The surface covered by this antibody Fv lay across two helices and an adjoining loop of a HEPN domain-containing protein from the Patescibacteria group. It was largely nonpolar, with charged and polar side chains along its edges. All structures and outcomes described here were computed, and none was measured.

Target sequence: MPYKDKSADWLFFAESDLKTAKAAFKEKIYHIVCFHCHQTMEKSFKAVLARHQRQIPKIHFLAVLFASIVPLEKPKLPEEEVLFMDRFYFPTRYPDTLPGSLPEGLPDKADAAKALEIAEKTLALIKNLLAKKKL

Starting Fv: VH: EVQLVESGGGLVQPGGSLRLSCAASGFTVNDYFIHWVRQAPGKGLEWVASIYALNRVTYYADSVKGRFTISADTSKNTAYLQMNSLRAEDTAVYYCARLIYYPQGIRLDYWGQGTLVTVSS VL: DIQMTQSPSSLSASVGDRVTITCRASQSISNFLAWYQQKPGKAPKLLIYSASTLASGVPSRFSGSRSGTDFTLTISSLQPEDFATYYCQQLSLTGRATFGQGTKVEIK

A model of the two together, with the target as the first chain:
Amino acid sequence: MPYKDKSADWLFFAESDLKTAKAAFKEKIYHIVCFHCHQTMEKSFKAVLARHQRQIPKIHFLAVLFASIVPLEKPKLPEEEVLFMDRFYFPTRYPDTLPGSLPEGLPDKADAAKALEIAEKTLALIKNLLAKKKL
Amino acid sequence: EVQLVESGGGLVQPGGSLRLSCAASGFTVNDYFIHWVRQAPGKGLEWVASIYALNRVTYYADSVKGRFTISADTSKNTAYLQMNSLRAEDTAVYYCARLIYYPQGIRLDYWGQGTLVTVSS
Amino acid sequence: DIQMTQSPSSLSASVGDRVTITCRASQSISNFLAWYQQKPGKAPKLLIYSASTLASGVPSRFSGSRSGTDFTLTISSLQPEDFATYYCQQLSLTGRATFGQGTKVEIK
């Protein structure tokens, strides 16, 4: 199989996570919304790293991924939104924590709505940034 | 136990060069941003540079950009600060510190003891 | 570049006093603010991060708060070991950082 642009694969998975988050929002499963919104942002950032042939960090913090892509594409994302979304990831050393949960409990509807807004904006922004390079 | 130990400070003439080391133990330097922060005698703290070694992401304060180079050697679990074209205002104690992220908590949680750099004739 | 304006530059206080130190950011930094304590000849020690979260092992007499771009460190009842210099720090996700000028807390 010829070499395939891995950035497109990451964007495809990011879109799948966003669709899943929207479906979970309709079902009022807000921690699942937040988990998949986090994954949307993570995979969007990884698409940038893949386009630039950079090593993907094994640490899954959005803050680290964001710091790694800023020199490459300089996305106009408020840092507070990146950290807001990072709240919904727990390190794998805590295997009994629910995906998308918070240290203080489960996210509510307001959290999920904000996470969806940020995830949609992030994916759209990254798709636009990467499309310009192909034009 | 997490530890950072700076070394390589000393007396150097203006225009000279010096390389500082930040030896890490209890964690893998490749997995974190490592920061250099300096403090001139009787003055406050000033951020100098940072590195995330895995992706070779570096940032520099404007006061040192073009003169200082931050790097890391994963095999020695050590970060370095190469200081060239030194000036009297670079005289300071140089600390290295580890950046840690925990959900919504960016901070420098572990610091070394510092190493003194003196730039004078 | 973000500027951190810390005040006062120094203060004198007695054991048992309530002490308040402020930092003002030149623009919004959300909760990306930490407070450090430094004693002469020692490295800085983390007290507070995320504007209001106490670091492990820090006594409960220390607290932090935020109102917009104004951040406050409070020591509710000053102890002899609290005479030190205090710094606020803003830290960007892009790895850049900015410290306040410092506040020296001296015994009266």

Binder residues are marked HC (heavy chain) or LC (light chain), and unmarked residues belong to the target. Numbering is sequential along each chain. Every mutant was built from, and compared with, the best design so far, called the baseline.

In the starting model, CDR-H2 lay over the Gln55 to Pro57 loop and the helix carrying Val64, Ala67 and Ser68. CDR-H3 reached Phe61 and Ala63, while the light chain covered Glu79 and Leu83. LC Leu93, in CDR-L3, bridged the two helices.

HC p.Asn55Val, in CDR-H2, ranked better and became the baseline. The asparagine had hydrogen-bonded to Ser68. Valine instead packed against Ser68 and Pro57, and its backbone formed a hydrogen bond with Arg54. A compact nonpolar group beside the proline ring apparently suited this site better than an amide.

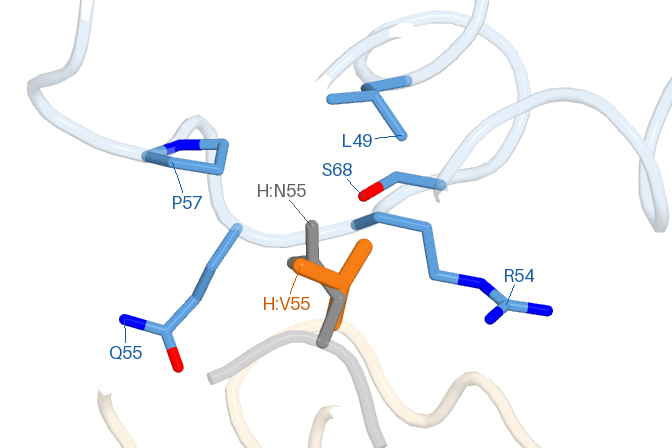
HC p.Asn55Val near Arg54, Pro57 and Ser68, with the old side chain gray, the new one orange and target residues blue. Only one of the repeated predictions is pictured each time, with dashes for its possible hydrogen bonds; some don't hold up in repeat predictions, and the text doesn't count them.

HC p.Tyr101Phe + LC p.Ser92Ala ranked lower. Each change removed a hydroxyl group. HC Phe101, in CDR-H3, lay against Ile59 and Phe61 rather than Ala63 and Val64, and LC Ala92 could not keep the serine's hydrogen bond to Glu79. The pose shifted, and LC Leu93 lost Phe66, Val82 and its backbone bond to Glu79. Either hydroxyl may have helped to position the binder.

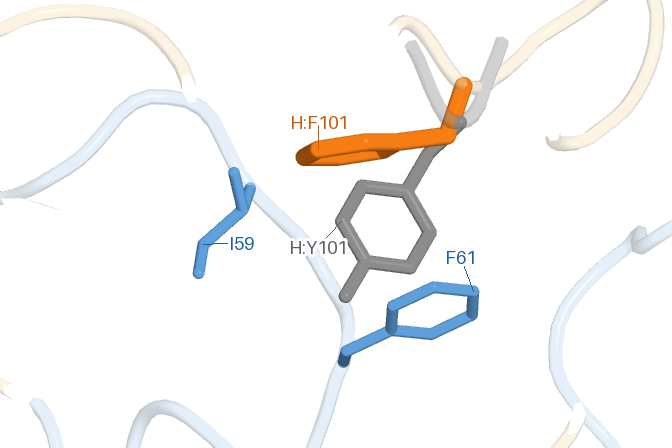
HC p.Tyr101Phe near Ile59 and Phe61, with the old binder superposed on the new pose.

The mutant HC p.Tyr101Asp + LC p.Leu93Gln ranked far worse. The binder adopted a different pose, in which HC Asp101 touched only Phe61. LC Gln93 retained none of the leucine's contacts with Ala63, Phe66, Glu79, Val82 and Leu83. Burying polar groups against such a nonpolar patch is costly, which probably explained the result, although the two changes were not separated.

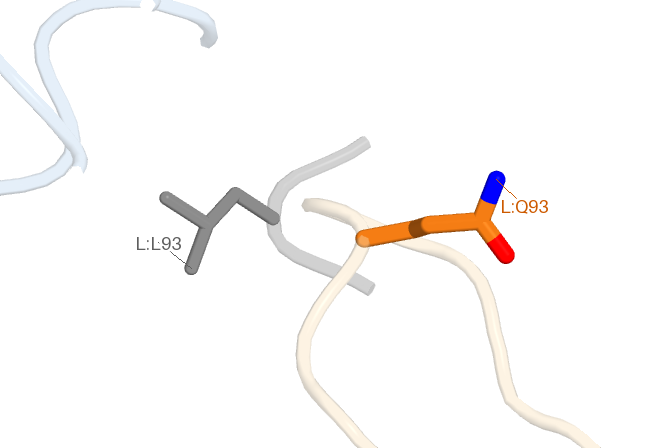
LC p.Leu93Gln, with the old binder superposed on the new pose and no target residue near enough to draw.

HC p.Leu54Tyr + HC p.Pro103Tyr + LC p.Ser92Arg was predicted to destabilize the complex severely. Previously, HC Leu54 had rested on Gln55 and Pro57, HC Pro103 had made no lasting contact, and LC Ser92 had bonded to Glu79. All three replacements were bulkier, but the mutant could not be placed reliably on the target, so no structural cause could be assigned.

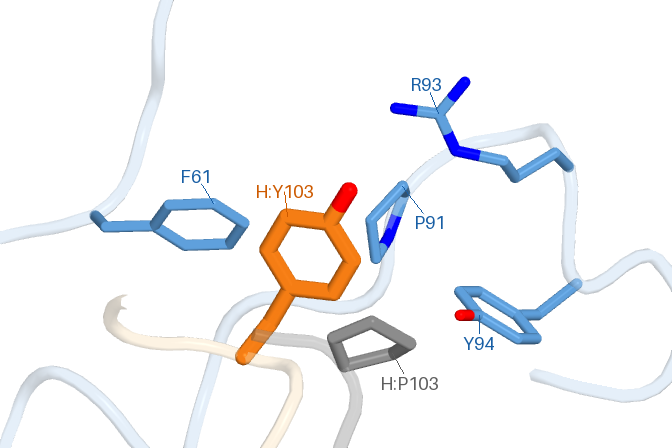
HC p.Pro103Tyr near Phe61, Pro91, Arg93 and Tyr94, with the mutant superposed on the earlier pose.

With HC p.Tyr52Gly + HC p.Tyr102Ile, the design ranked lower. Glycine removed the CDR-H2 ring that had covered Val64. HC Val55 took up contact with Val64 but lost its bond to Arg54, and HC Leu54 left Pro57. HC position 102 only grazed the target with either side chain, so the missing ring at HC position 52 was the likelier cause.

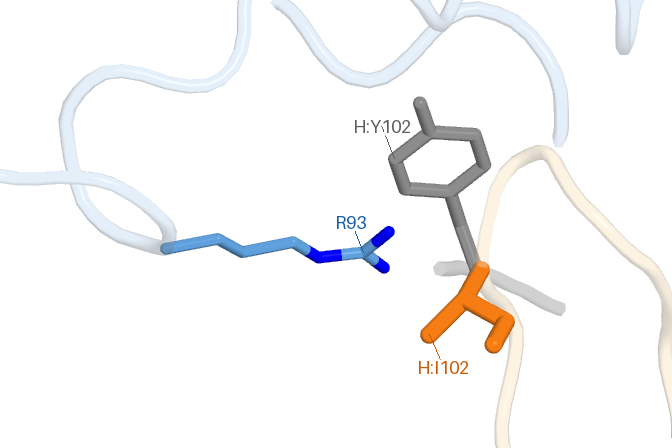
HC p.Tyr102Ile near Arg93, with the old binder superposed on the new pose.

HC p.Thr58Ala + HC p.Tyr102Ser + HC p.Pro103Tyr ranked higher, and all three changes entered the baseline. HC position 58 made no steady contact before or after. In CDR-H3, the serine brushed Phe61, as the tyrosine it replaced had done, and the new HC Tyr103 just reached the same residue. These marginal contacts did not explain the gain, though removing a proline may have let the loop settle differently.

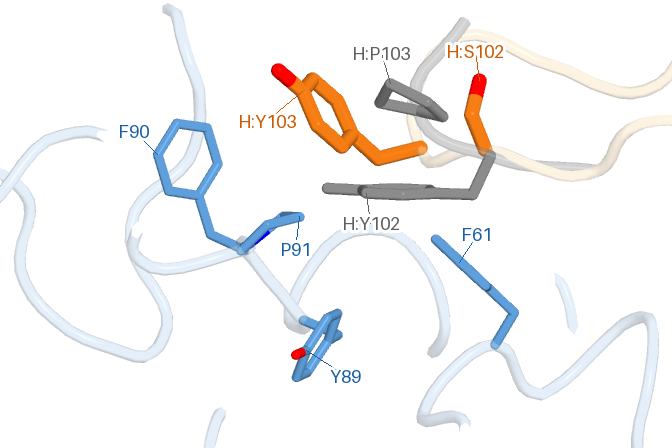
HC p.Pro103Tyr and HC p.Tyr102Ser near Phe61, Tyr89, Phe90 and Pro91, with the old binder superposed on the new pose.

LC p.Ser92Arg left the ranking essentially unchanged and was not kept. Arginine packed against Glu79 and replaced the serine's hydrogen bond with a salt bridge. Meanwhile, LC Leu93 lost its backbone bond to Glu79, and LC Thr94 lost touch with Val70. The new charge pair seemed only to compensate for what was given up.

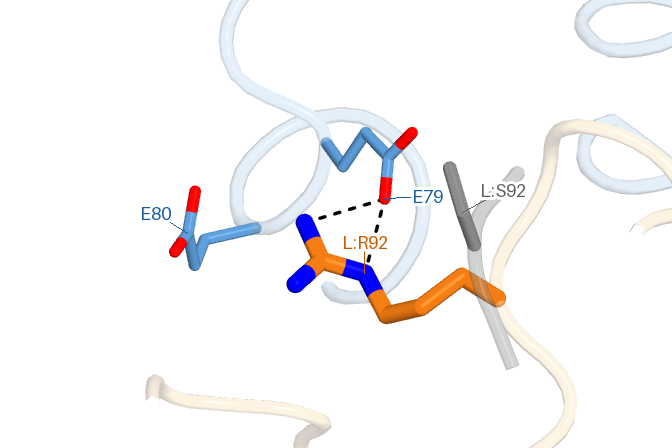
LC p.Ser92Arg beside Glu79 and Glu80.

HC p.Leu54Tyr + LC p.Phe32Ile was predicted to stabilize the complex and became the baseline. The tyrosine kept the leucine's contacts with Gln55 and Pro57 and added Ile56, plausibly because a flat ring covers more of the loop. In CDR-L1, isoleucine met Leu83 just as phenylalanine had. The added contact pointed to the heavy-chain change, but neither was tested alone.

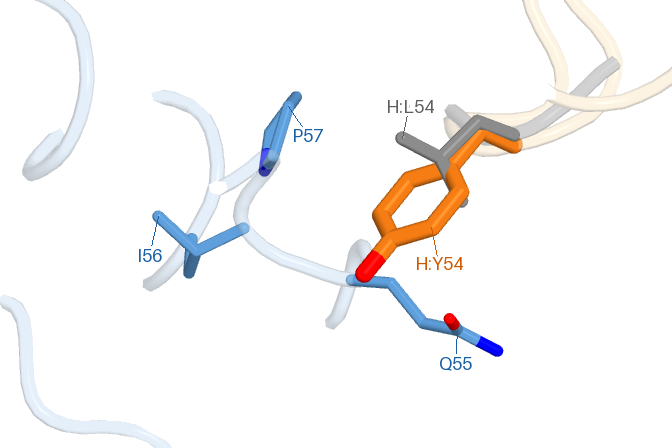
HC p.Leu54Tyr beside Gln55, Ile56 and Pro57.

On this baseline, LC p.Ser92Arg ranked about level and was not adopted. The salt bridge to Glu79 formed again, this time without losses nearby, so those losses could not be the whole explanation. Salt bridges at an interface rim often add little, because both charges must give up favorable interactions with water. The baseline now held both tyrosines of the earlier mutant that could not be placed, so that outcome evidently depended on context.

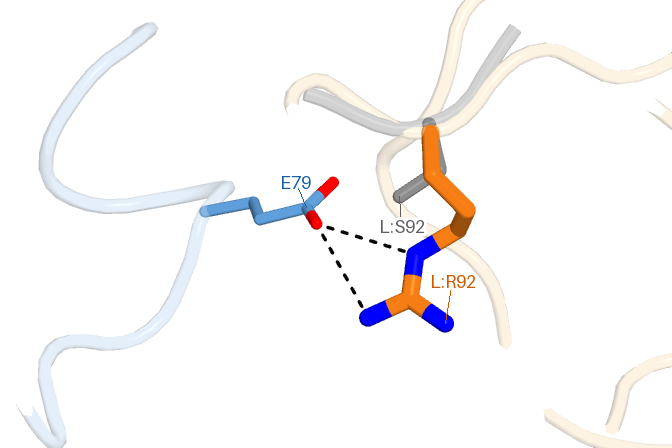
LC p.Ser92Arg beside Glu79.

LC p.Gly95Leu, in CDR-L3, ranked worse. Glycine had made no steady contact, whereas leucine packed against Ala67. An extra contact was therefore not necessarily a gain. HC Phe33 and HC Tyr59 already met Ala67, and the leucine may have crowded the site or strained its own loop.

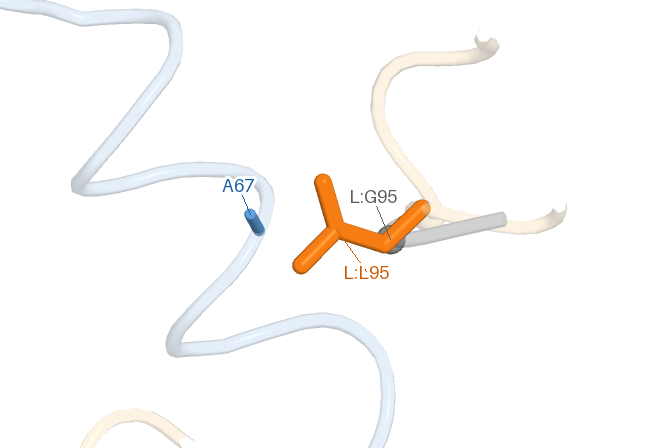
LC p.Gly95Leu beside Ala67.

The combination LC p.Ser92Arg + LC p.Gly95Leu also ranked lower. The arginine paired with Glu79 and the leucine pressed on Ala67, while HC Val57 lost contact with Pro71. Since the arginine alone had been neutral, the leucine was the probable liability.

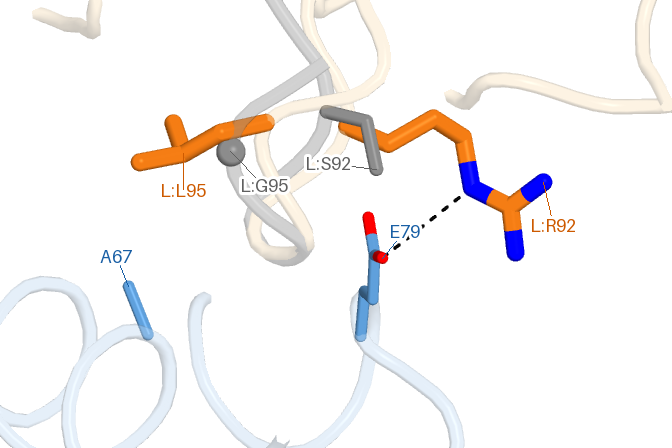
LC p.Ser92Arg and LC p.Gly95Leu with Glu79 and Ala67.

HC p.Tyr52Ser + HC p.Val57Thr ranked much lower. Serine could not replace the tyrosine's packing on Pro57 and Val64, and threonine kept Ser68 but lost Pro71. HC Tyr54 moved from Gln55 toward Lys58 and Ile59, while HC Val55 and HC Arg56 lost hydrogen bonds to Arg54 and Gln53, respectively. Both mutants lacking HC Tyr52 had thus disturbed CDR-H2, suggesting that its ring supported the loop.

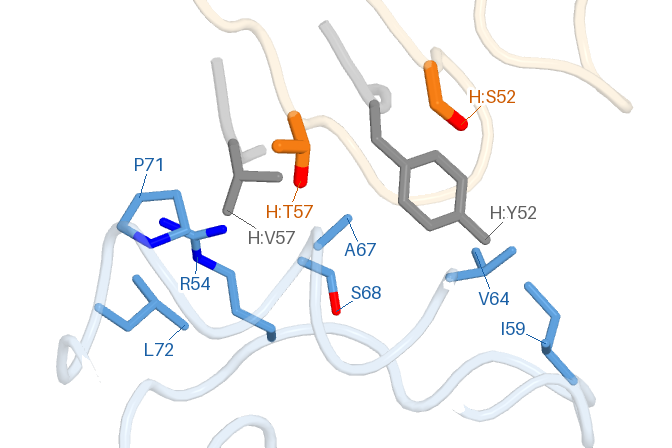
HC p.Val57Thr and HC p.Tyr52Ser among Arg54, Val64, Ser68 and Pro71.

For LC p.Leu33Phe + LC p.Ser92Arg + LC p.Gly95Leu, the ranking hardly moved, and the baseline stood. LC position 33, in CDR-L1, stayed clear of the target. LC Arg92 lay against Glu79 without a salt bridge, and LC Leu95 made no steady contact with Ala67. Adding the phenylalanine offset the penalty of the other two changes, perhaps by repositioning CDR-L3 and relieving the crowding.

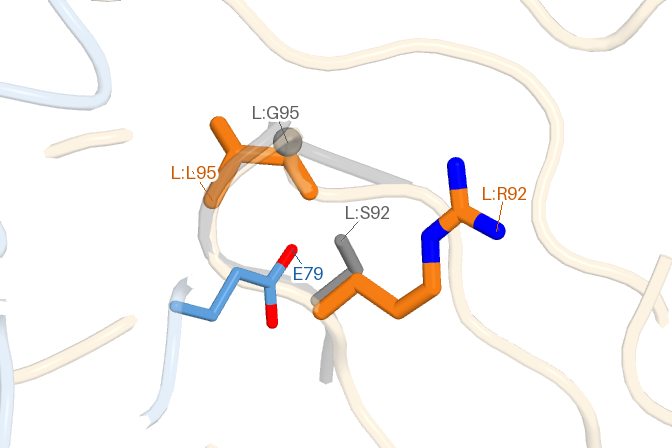
LC p.Ser92Arg and LC p.Gly95Leu, shown with Glu79.

HC p.Tyr54Arg + LC p.Ile32Leu was predicted to destabilize the complex. Arginine hydrogen-bonded to Gln55 and still packed on Gln55 and Pro57, but it lost Ile56. LC Leu32 preserved the contact with Leu83. A flexible, charged side chain was probably a poor substitute for a ring on this already basic loop, although the light-chain change may have contributed.

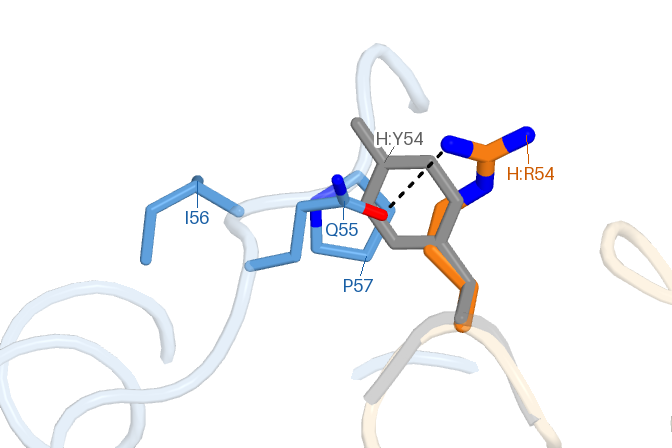
HC p.Tyr54Arg beside Gln55, Ile56 and Pro57.

HC p.Phe33Leu + HC p.Tyr59Phe ranked far worse. In CDR-H1, leucine failed to reach Ala67, which the phenylalanine had covered. HC Phe59, in CDR-H2, packed on Ala67 and Pro71 but lacked the hydroxyl that had bonded to the Ala67 backbone. HC Arg56 also lost its bonds to Gln53 and Arg54. Weakening two contacts on the same alanine may have loosened the neighboring loop.

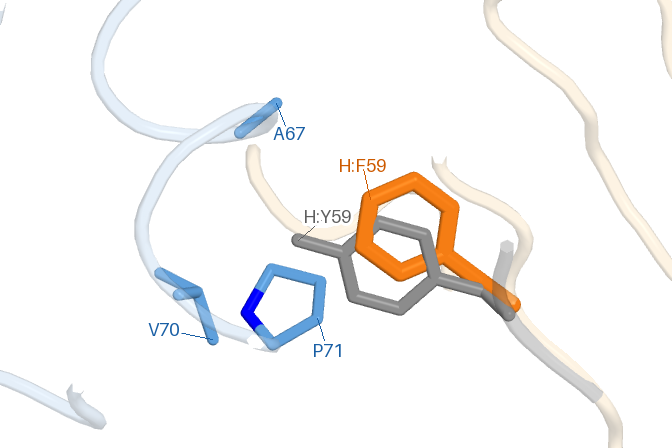
HC p.Tyr59Phe near Ala67, Val70 and Pro71.

HC p.Tyr59Phe + LC p.Leu93Val ranked below the baseline. HC Phe59 kept Pro71 but again lacked the hydrogen bond to Ala67. The shorter LC Val93 preserved most of the leucine's contacts, including the backbone bond to Glu79, yet fell short of Val82. Either loss could have accounted for the decline.

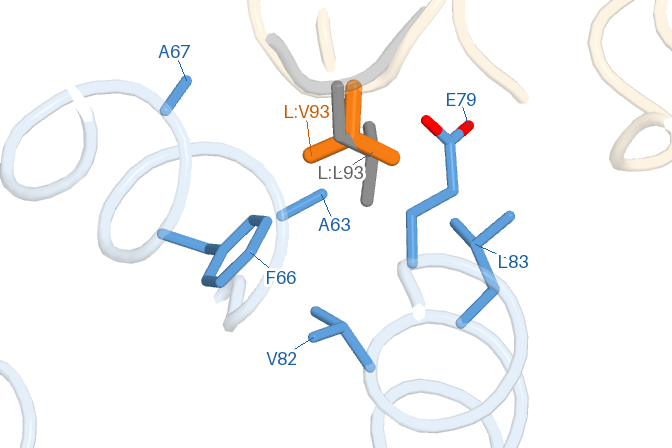
LC p.Leu93Val among Ala63, Phe66, Glu79, Val82 and Leu83.

The best design overall therefore carried HC p.Leu54Tyr + HC p.Asn55Val + HC p.Thr58Ala + HC p.Tyr102Ser + HC p.Pro103Tyr + LC p.Phe32Ile. It ranked far higher than the starting Fv, and its interface was predicted with confidence. In that model, HC Tyr103 packed against Phe90.

Final Fv: VH: EVQLVESGGGLVQPGGSLRLSCAASGFTVNDYFIHWVRQAPGKGLEWVASIYAYVRVAYYADSVKGRFTISADTSKNTAYLQMNSLRAEDTAVYYCARLIYSYQGIRLDYWGQGTLVTVSS VL: DIQMTQSPSSLSASVGDRVTITCRASQSISNILAWYQQKPGKAPKLLIYSASTLASGVPSRFSGSRSGTDFTLTISSLQPEDFATYYCQQLSLTGRATFGQGTKVEIK

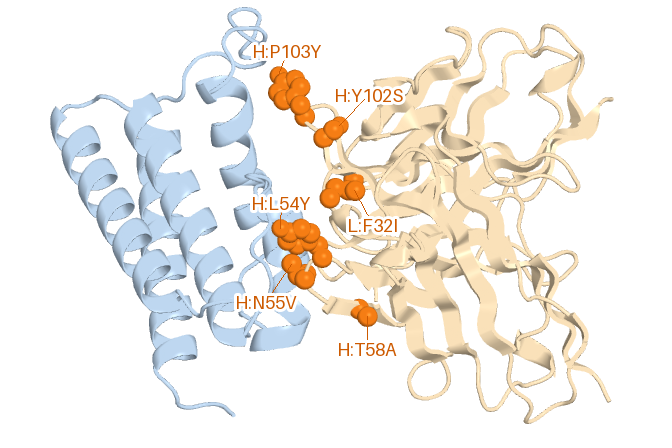
The whole final complex, with the target pale blue, the binder pale orange and side chains differing from the start as orange spheres.

For this target, the predictions favored shape-matched nonpolar packing held in place by hydrogen bonds. The loop around Pro57 suited rings at HC positions 52 and 54 and a compact valine at HC position 55, the only gain traced to a single change. The helical face from Ala63 to Pro71 was best covered by HC Phe33, HC Val57, HC Tyr101 and HC Tyr59, whose hydroxyl reached the Ala67 backbone. The patch formed by Phe66, Val82 and Leu83 suited a leucine at LC position 93, with a nonpolar residue at LC position 32 beside it. Glu79 accepted serine or arginine at LC position 92 about equally.

The predictions disfavored mutants that shrank these aromatic residues, removed their hydroxyls or put polar groups on the nonpolar patches, though that evidence came from combined changes. They also disfavored added bulk against Ala67 from LC position 95, and gave no reward for a new salt bridge at the rim.